# Substitutions in a minibinder against a cyanobacterial histidine kinase

The target was a histidine kinase from Synechococcaceae cyanobacterium SM1_2_3, possibly a single domain of it.

Target sequence: MVQDHHKEPCDPANTLLLFVRLVDQACEKIGIGLHDDPQIALAATPEAQALGLGDVALAELEILLEDNVAMADQVS

Starting binder sequence: PRLRVRVRVGGVEFEFEIEVEYEPNKGPSLFTILKPNLMLVARARLILKKKGLRSESREATTQIATVLLNFYLRANQ

Nothing here was measured; all structures and outcomes are computational predictions.

## The polar edge and the patch around target Phe19

The binder substitution p.Arg58Gln was predicted to be harmless but brought no gain, so the starting design remained the template, the best design so far. Arg58 had formed a salt bridge with target Asp24, whereas glutamine only grazed target Val20 and Asp24. That bridge appeared dispensable, perhaps because binder Arg45 also paired with Asp24.

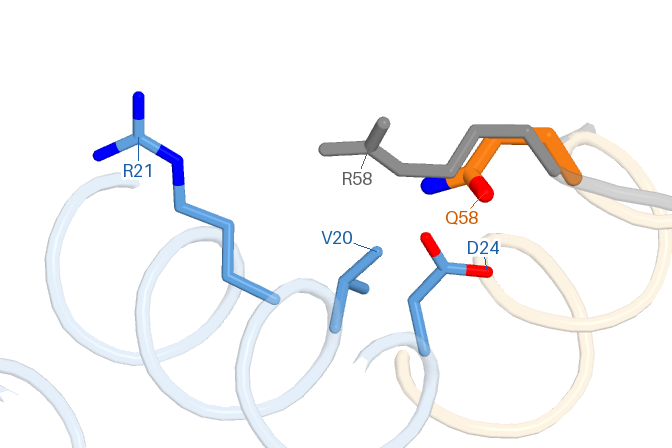
Binder p.Arg58Gln is shown near target Val20, Arg21 and Asp24, with the old side chain gray, the new one orange and target residues blue. Here and below, any dashes link polar atoms that lie close in one sampled model; only those that persist from model to model count as bonds in the text.

The variant p.Leu30Arg/p.Arg45Ser/p.Arg58Asn was far inferior by the score, and the binder could not be placed reliably. It put a charge where Leu30 had rested on target Phe19 and removed both arginines that paired with target Asp24. Either change could have contributed.

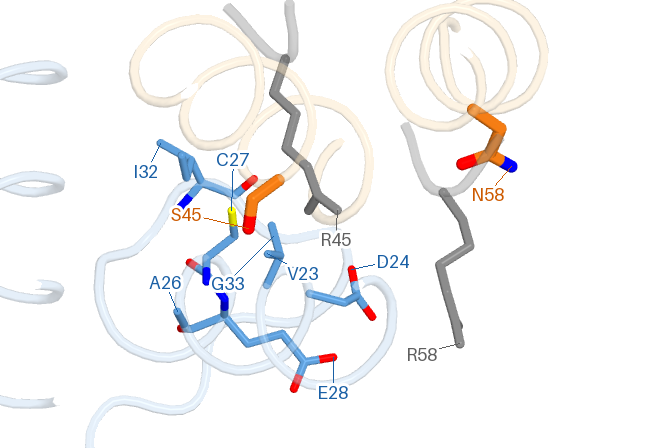
Binder p.Arg45Ser and p.Arg58Asn are overlaid on the template's pose, near target Asp24, Cys27 and Ile32.

On its own, p.Leu34Phe was predicted to be harmful. In the binder's first helix, Leu34 had packed against target Leu22 and Leu61; the ring met target Phe19 and Leu53 instead. A rigid aromatic group probably fitted less well between the target helices, despite being hydrophobic.

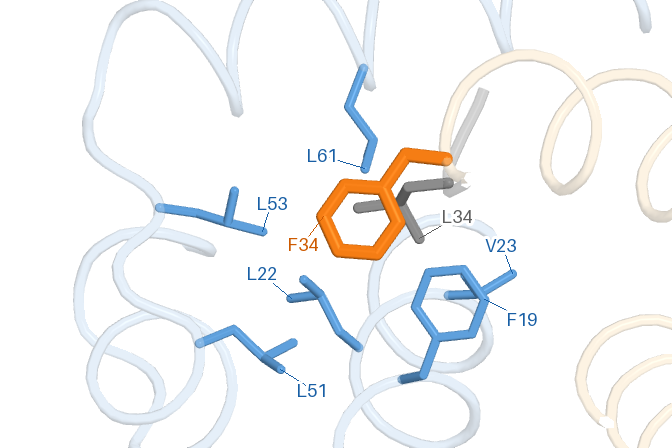
Binder p.Leu34Phe is shown among target Phe19, Leu22, Leu53 and Leu61.

Combining p.Leu30Trp/p.Val41Ile/p.Arg58Gly was predicted to be very harmful and left the binding geometry uncertain. The original residues had touched target Phe19, Val23 and Asp24, respectively. Crowding by the larger side chains or loosening of the second helix by glycine were plausible but unresolved causes.

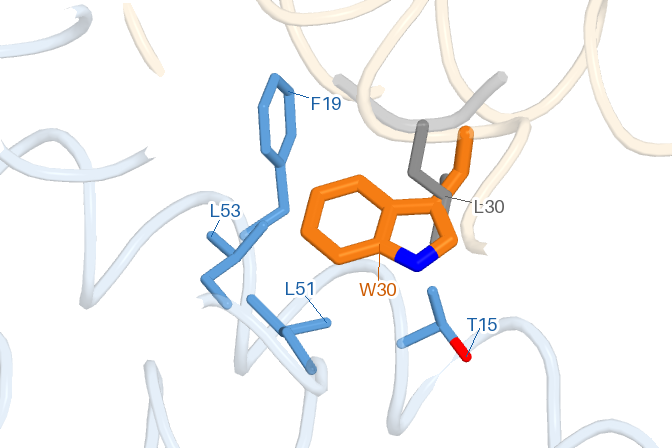
Binder p.Leu30Trp is shown with target Thr15, Phe19, Leu51 and Leu53.

## Along the binder's two helices

With p.Ala42Ser, the design stayed level with the template, which was kept. Ala42 had lightly brushed target Ile32, Leu65 and Val69, and serine added a hydrogen bond to target Asn68. Such a bond may only repay the cost of taking a hydroxyl out of water.

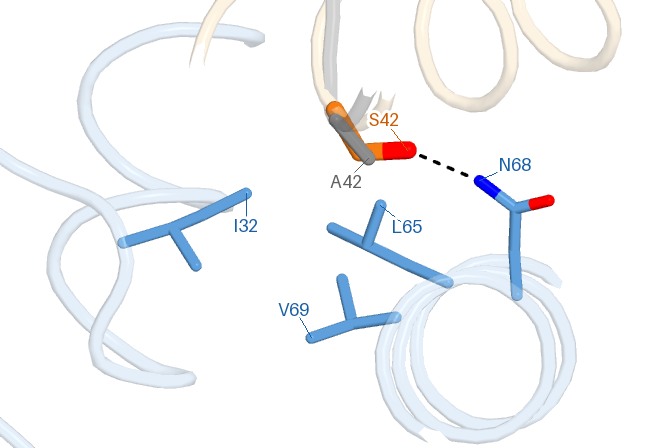
Binder p.Ala42Ser is shown with target Ile32, Leu65, Asn68 and Val69.

In the second helix, p.Leu69His was predicted to be harmless, though it was not adopted. Histidine preserved leucine's contacts with target Thr15 and Leu16 and reached target Pro12, while binder Leu38 lost target Leu65. The site seemed to accept a more polar residue of comparable size.

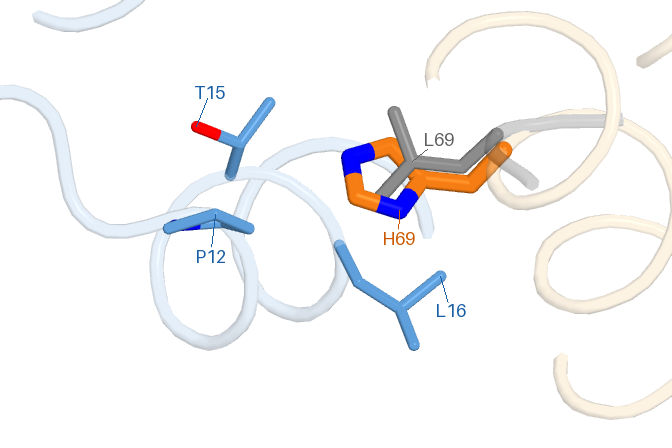
Binder p.Leu69His is shown beside target Pro12, Thr15 and Leu16.

The variant p.Leu30Ile/p.Leu34Phe/p.Lys35Asn was inferior by the score. Position 30 lost its hold on target Phe19, Phe34 again turned to target Phe19 and Leu53, and Asn35 kept target Leu64 but not Leu61. Binder Phe31 also left target Leu61, so poorer coverage of that leucine was a possible cause, as with p.Leu34Phe alone.

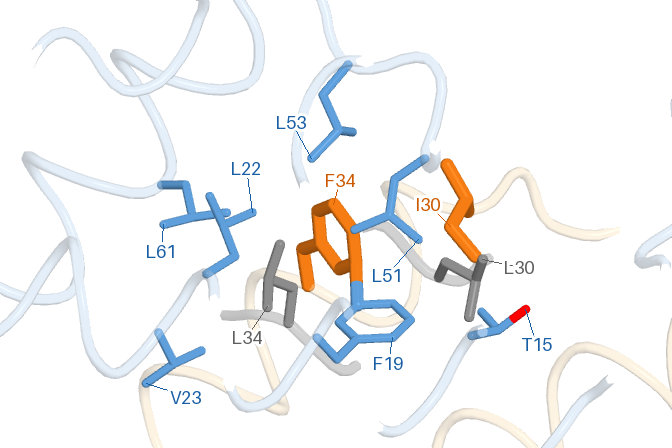
Binder p.Leu34Phe and p.Leu30Ile are shown with target Phe19, Leu22, Leu53 and Leu61.

The substitution p.Asn37Leu was far superior by the score and gave the new template. Asparagine in the first helix had only skimmed target Phe19 and Val23, while leucine packed against both. Binder Phe31, Leu34 and Leu69 also gained contacts with target Glu60, Phe19 and Pro12, respectively. Replacing a polar amide with a similarly sized hydrocarbon likely completed the hydrophobic face.

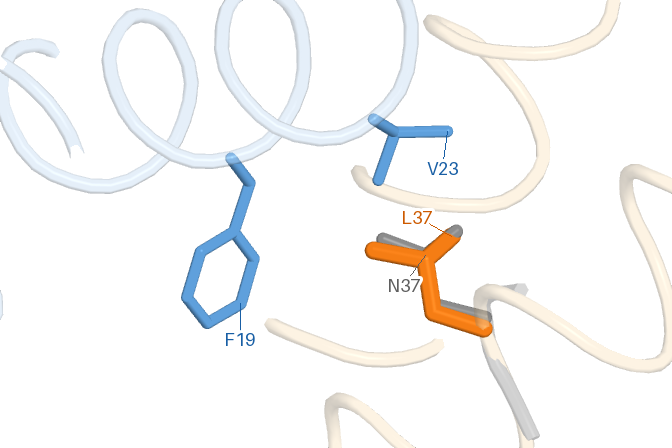
Binder p.Asn37Leu is shown next to target Phe19 and Val23.

Adding p.Ile18Phe/p.Met39Lys/p.Ser57Tyr was predicted to be helpful, and all three were carried forward. Position 18, on a binder strand, made no lasting target contact before or after, and Lys39 lay against target Asn68 as methionine had. Tyr57 reached the target loop at Gly33 and Leu34, which serine had not engaged. That contact offered an explanation, but no variant isolated it.

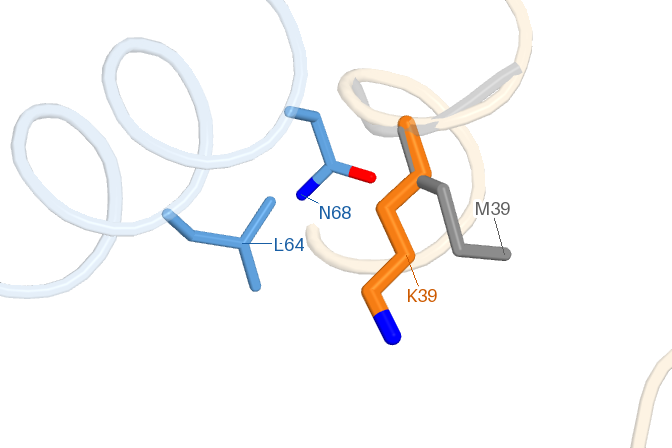
Binder p.Met39Lys is shown with target Leu64 and Asn68.

## The central helix faces and the loop at target Ile32

On this template, p.Leu38Val/p.Ala65Ile/p.Leu69Ile was predicted to be strongly harmful. Shortening binder Leu38 traded target Val23 for Leu64. Ile65 pressed against target Leu16, Phe19, Val20 and Val23, where alanine had made little contact, and Ile69 kept target Phe19 but lost Pro12, Thr15 and Leu16. Binder Thr61 also left target Val20 and Val23. The new side chains, all branched close to the backbone, may together have disturbed how the helices sat.

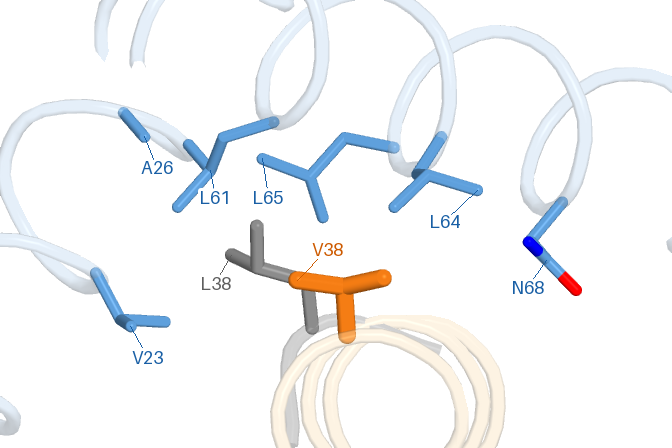
Binder p.Leu38Val is shown among target Val23, Leu61, Leu64 and Leu65.

By the score, p.Arg45Glu/p.Leu46His/p.Leu69Gly was greatly inferior. Glu45 touched target Ile32 but lacked arginine's hydrogen bond to that backbone and its salt bridge with target Asp24. His46 gave up target Val69 and Ala72, and Gly69 lost nearly all of leucine's packing. Charge reversal near an acidic residue and lost hydrophobic contact could not be told apart as causes.

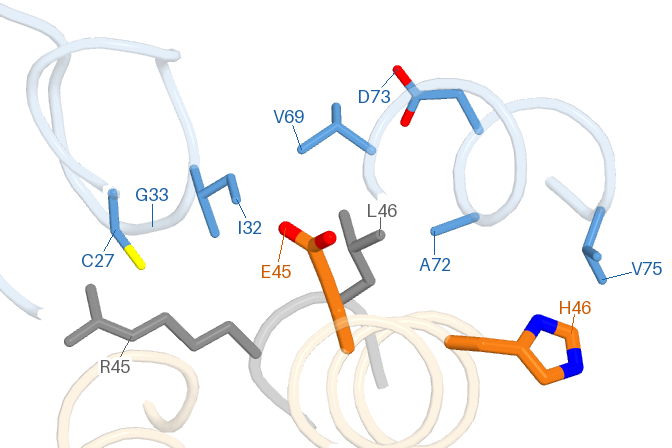
Binder p.Arg45Glu and p.Leu46His are shown with target Cys27, Ile32, Val69 and Ala72.

The single substitution p.Ala42Trp was predicted to be very harmful. Where alanine had made only glancing contact, tryptophan packed against target Ile30, Ile32, Asn68 and Ala72, and binder Lys39 lost target Asn68. Since serine had been tolerated, the site probably had room only for a small residue, whatever contacts a large one added.

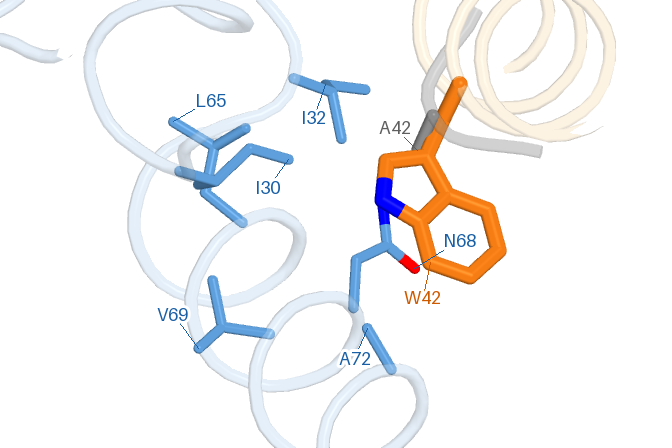
Binder p.Ala42Trp is shown with target Ile30, Ile32, Asn68 and Ala72.

In the second helix, p.Ala65Lys came out far inferior by the score. Alanine had sat just within reach of target Leu16, Phe19 and Val20. Lysine packed against that valine, and binder Arg58 lost contact with it. A long, charged side chain presumably suited this close hydrophobic surface poorly.

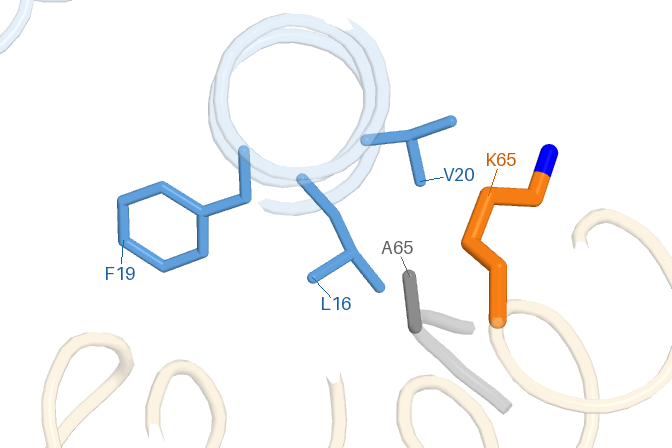
Binder p.Ala65Lys is shown facing target Leu16, Phe19 and Val20.

## The inner and outer sides of the first helix

The variant p.Leu34Met was predicted to be harmless, and the template stayed unchanged. Methionine retained target Phe19 and Leu61 while letting go of target Leu53. Unlike phenylalanine on the earlier template, its flexible chain could apparently adapt to the space beside target Leu61.

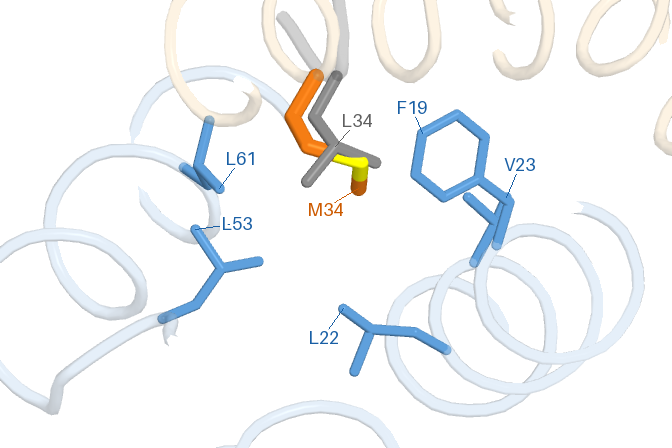
Binder p.Leu34Met is shown among target Phe19, Leu53 and Leu61.

Introducing p.Pro36Val was predicted to be helpful, and this variant became the template. Neither residue had a steady contact with the target. Target Leu53 passed from binder Leu34 to binder Phe31, and binder Tyr57 lost target Leu34, shifts that did not explain the gain. Proline lacks a backbone amide hydrogen, so replacing it may have made the helix more regular.

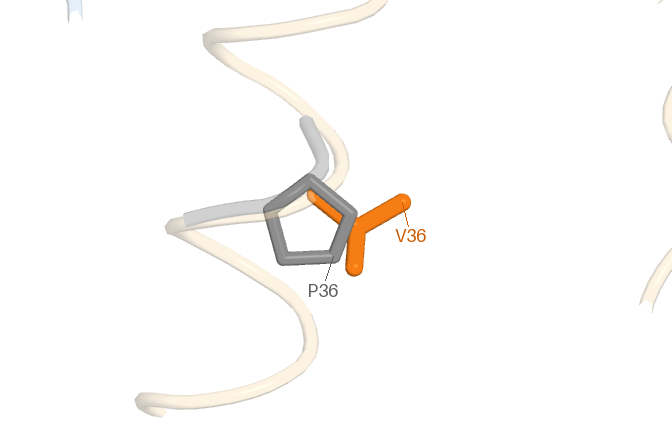
Binder p.Pro36Val is shown with no target residue near enough to draw.

With p.Leu46Gln, the design was neither superior nor inferior by the score, and the template was retained. Glutamine kept target Ala72 but lost target Val69, suggesting that a hydrophobic side chain was not essential here.

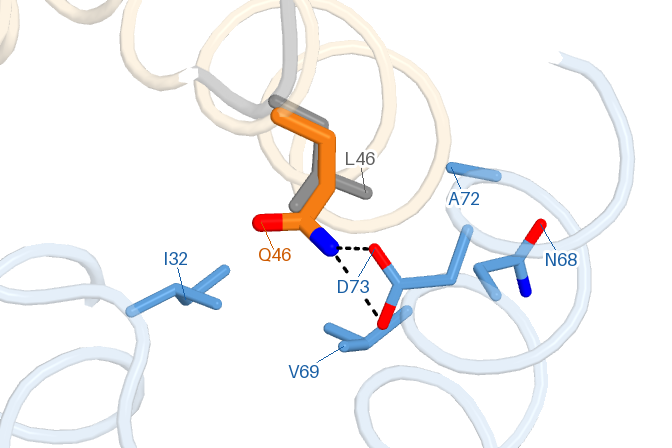
Binder p.Leu46Gln is shown near target Val69, Ala72 and Asp73.

The substitution p.Arg43Gln was predicted to be harmless and was not carried forward. Arginine and glutamine both only grazed target Asn68, so the charge seemed to contribute little.

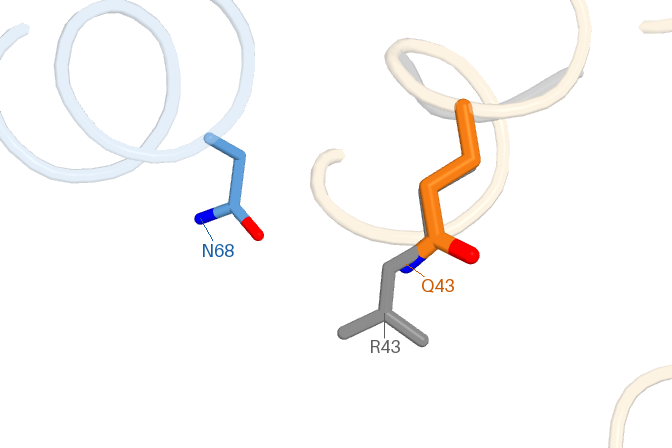
Binder p.Arg43Gln is shown beside target Asn68.

## The whole interface

The best design carried p.Ile18Phe/p.Pro36Val/p.Asn37Leu/p.Met39Lys/p.Ser57Tyr. It was far superior to the start by the score, and its interface was predicted with confidence.

Final binder sequence: PRLRVRVRVGGVEFEFEFEVEYEPNKGPSLFTILKVLLKLVARARLILKKKGLRSEYREATTQIATVLLNFYLRANQ

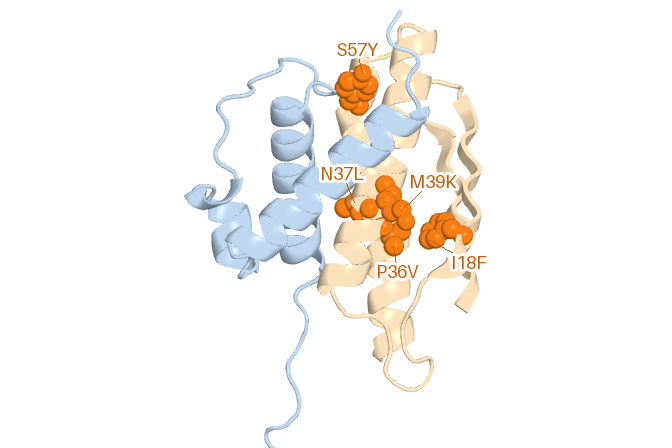
The final complex is shown with the target pale blue, the binder pale orange and the side chains that differ from the start as orange spheres.

The predictions favored a continuous hydrophobic face over target Phe19, Val23, Leu61 and Leu65, supplied by binder Leu30, Phe31, Ile33, Leu34, Leu37, Leu38 and Val41. Leucine at binder position 37 gave the clearest gain, and position 34 suited leucine or methionine. From the second helix, Thr61 covered target Val20 and Val23, while leucine or histidine at position 69 covered target Pro12, Thr15 and Leu16.

Around that face, binder Arg45 and Arg58 paired with target Asp24, although Arg58 could give way to glutamine. Binder Lys35 paired with target Glu60, and binder Arg54 and Tyr57 met the target loop at Gly33. Binder positions 43 and 46 tolerated glutamine, and valine was preferred to proline at 36.

The predictions also favored small binder residues at close approaches: alanine or serine at 42 and alanine at 65. They argued against phenylalanine at 34, tryptophan at 42 and lysine at 65. Replacing binder Leu30 or Arg45, shortening Leu38 and putting glycine in the second helix also looked best avoided, though that evidence came only from combined substitutions.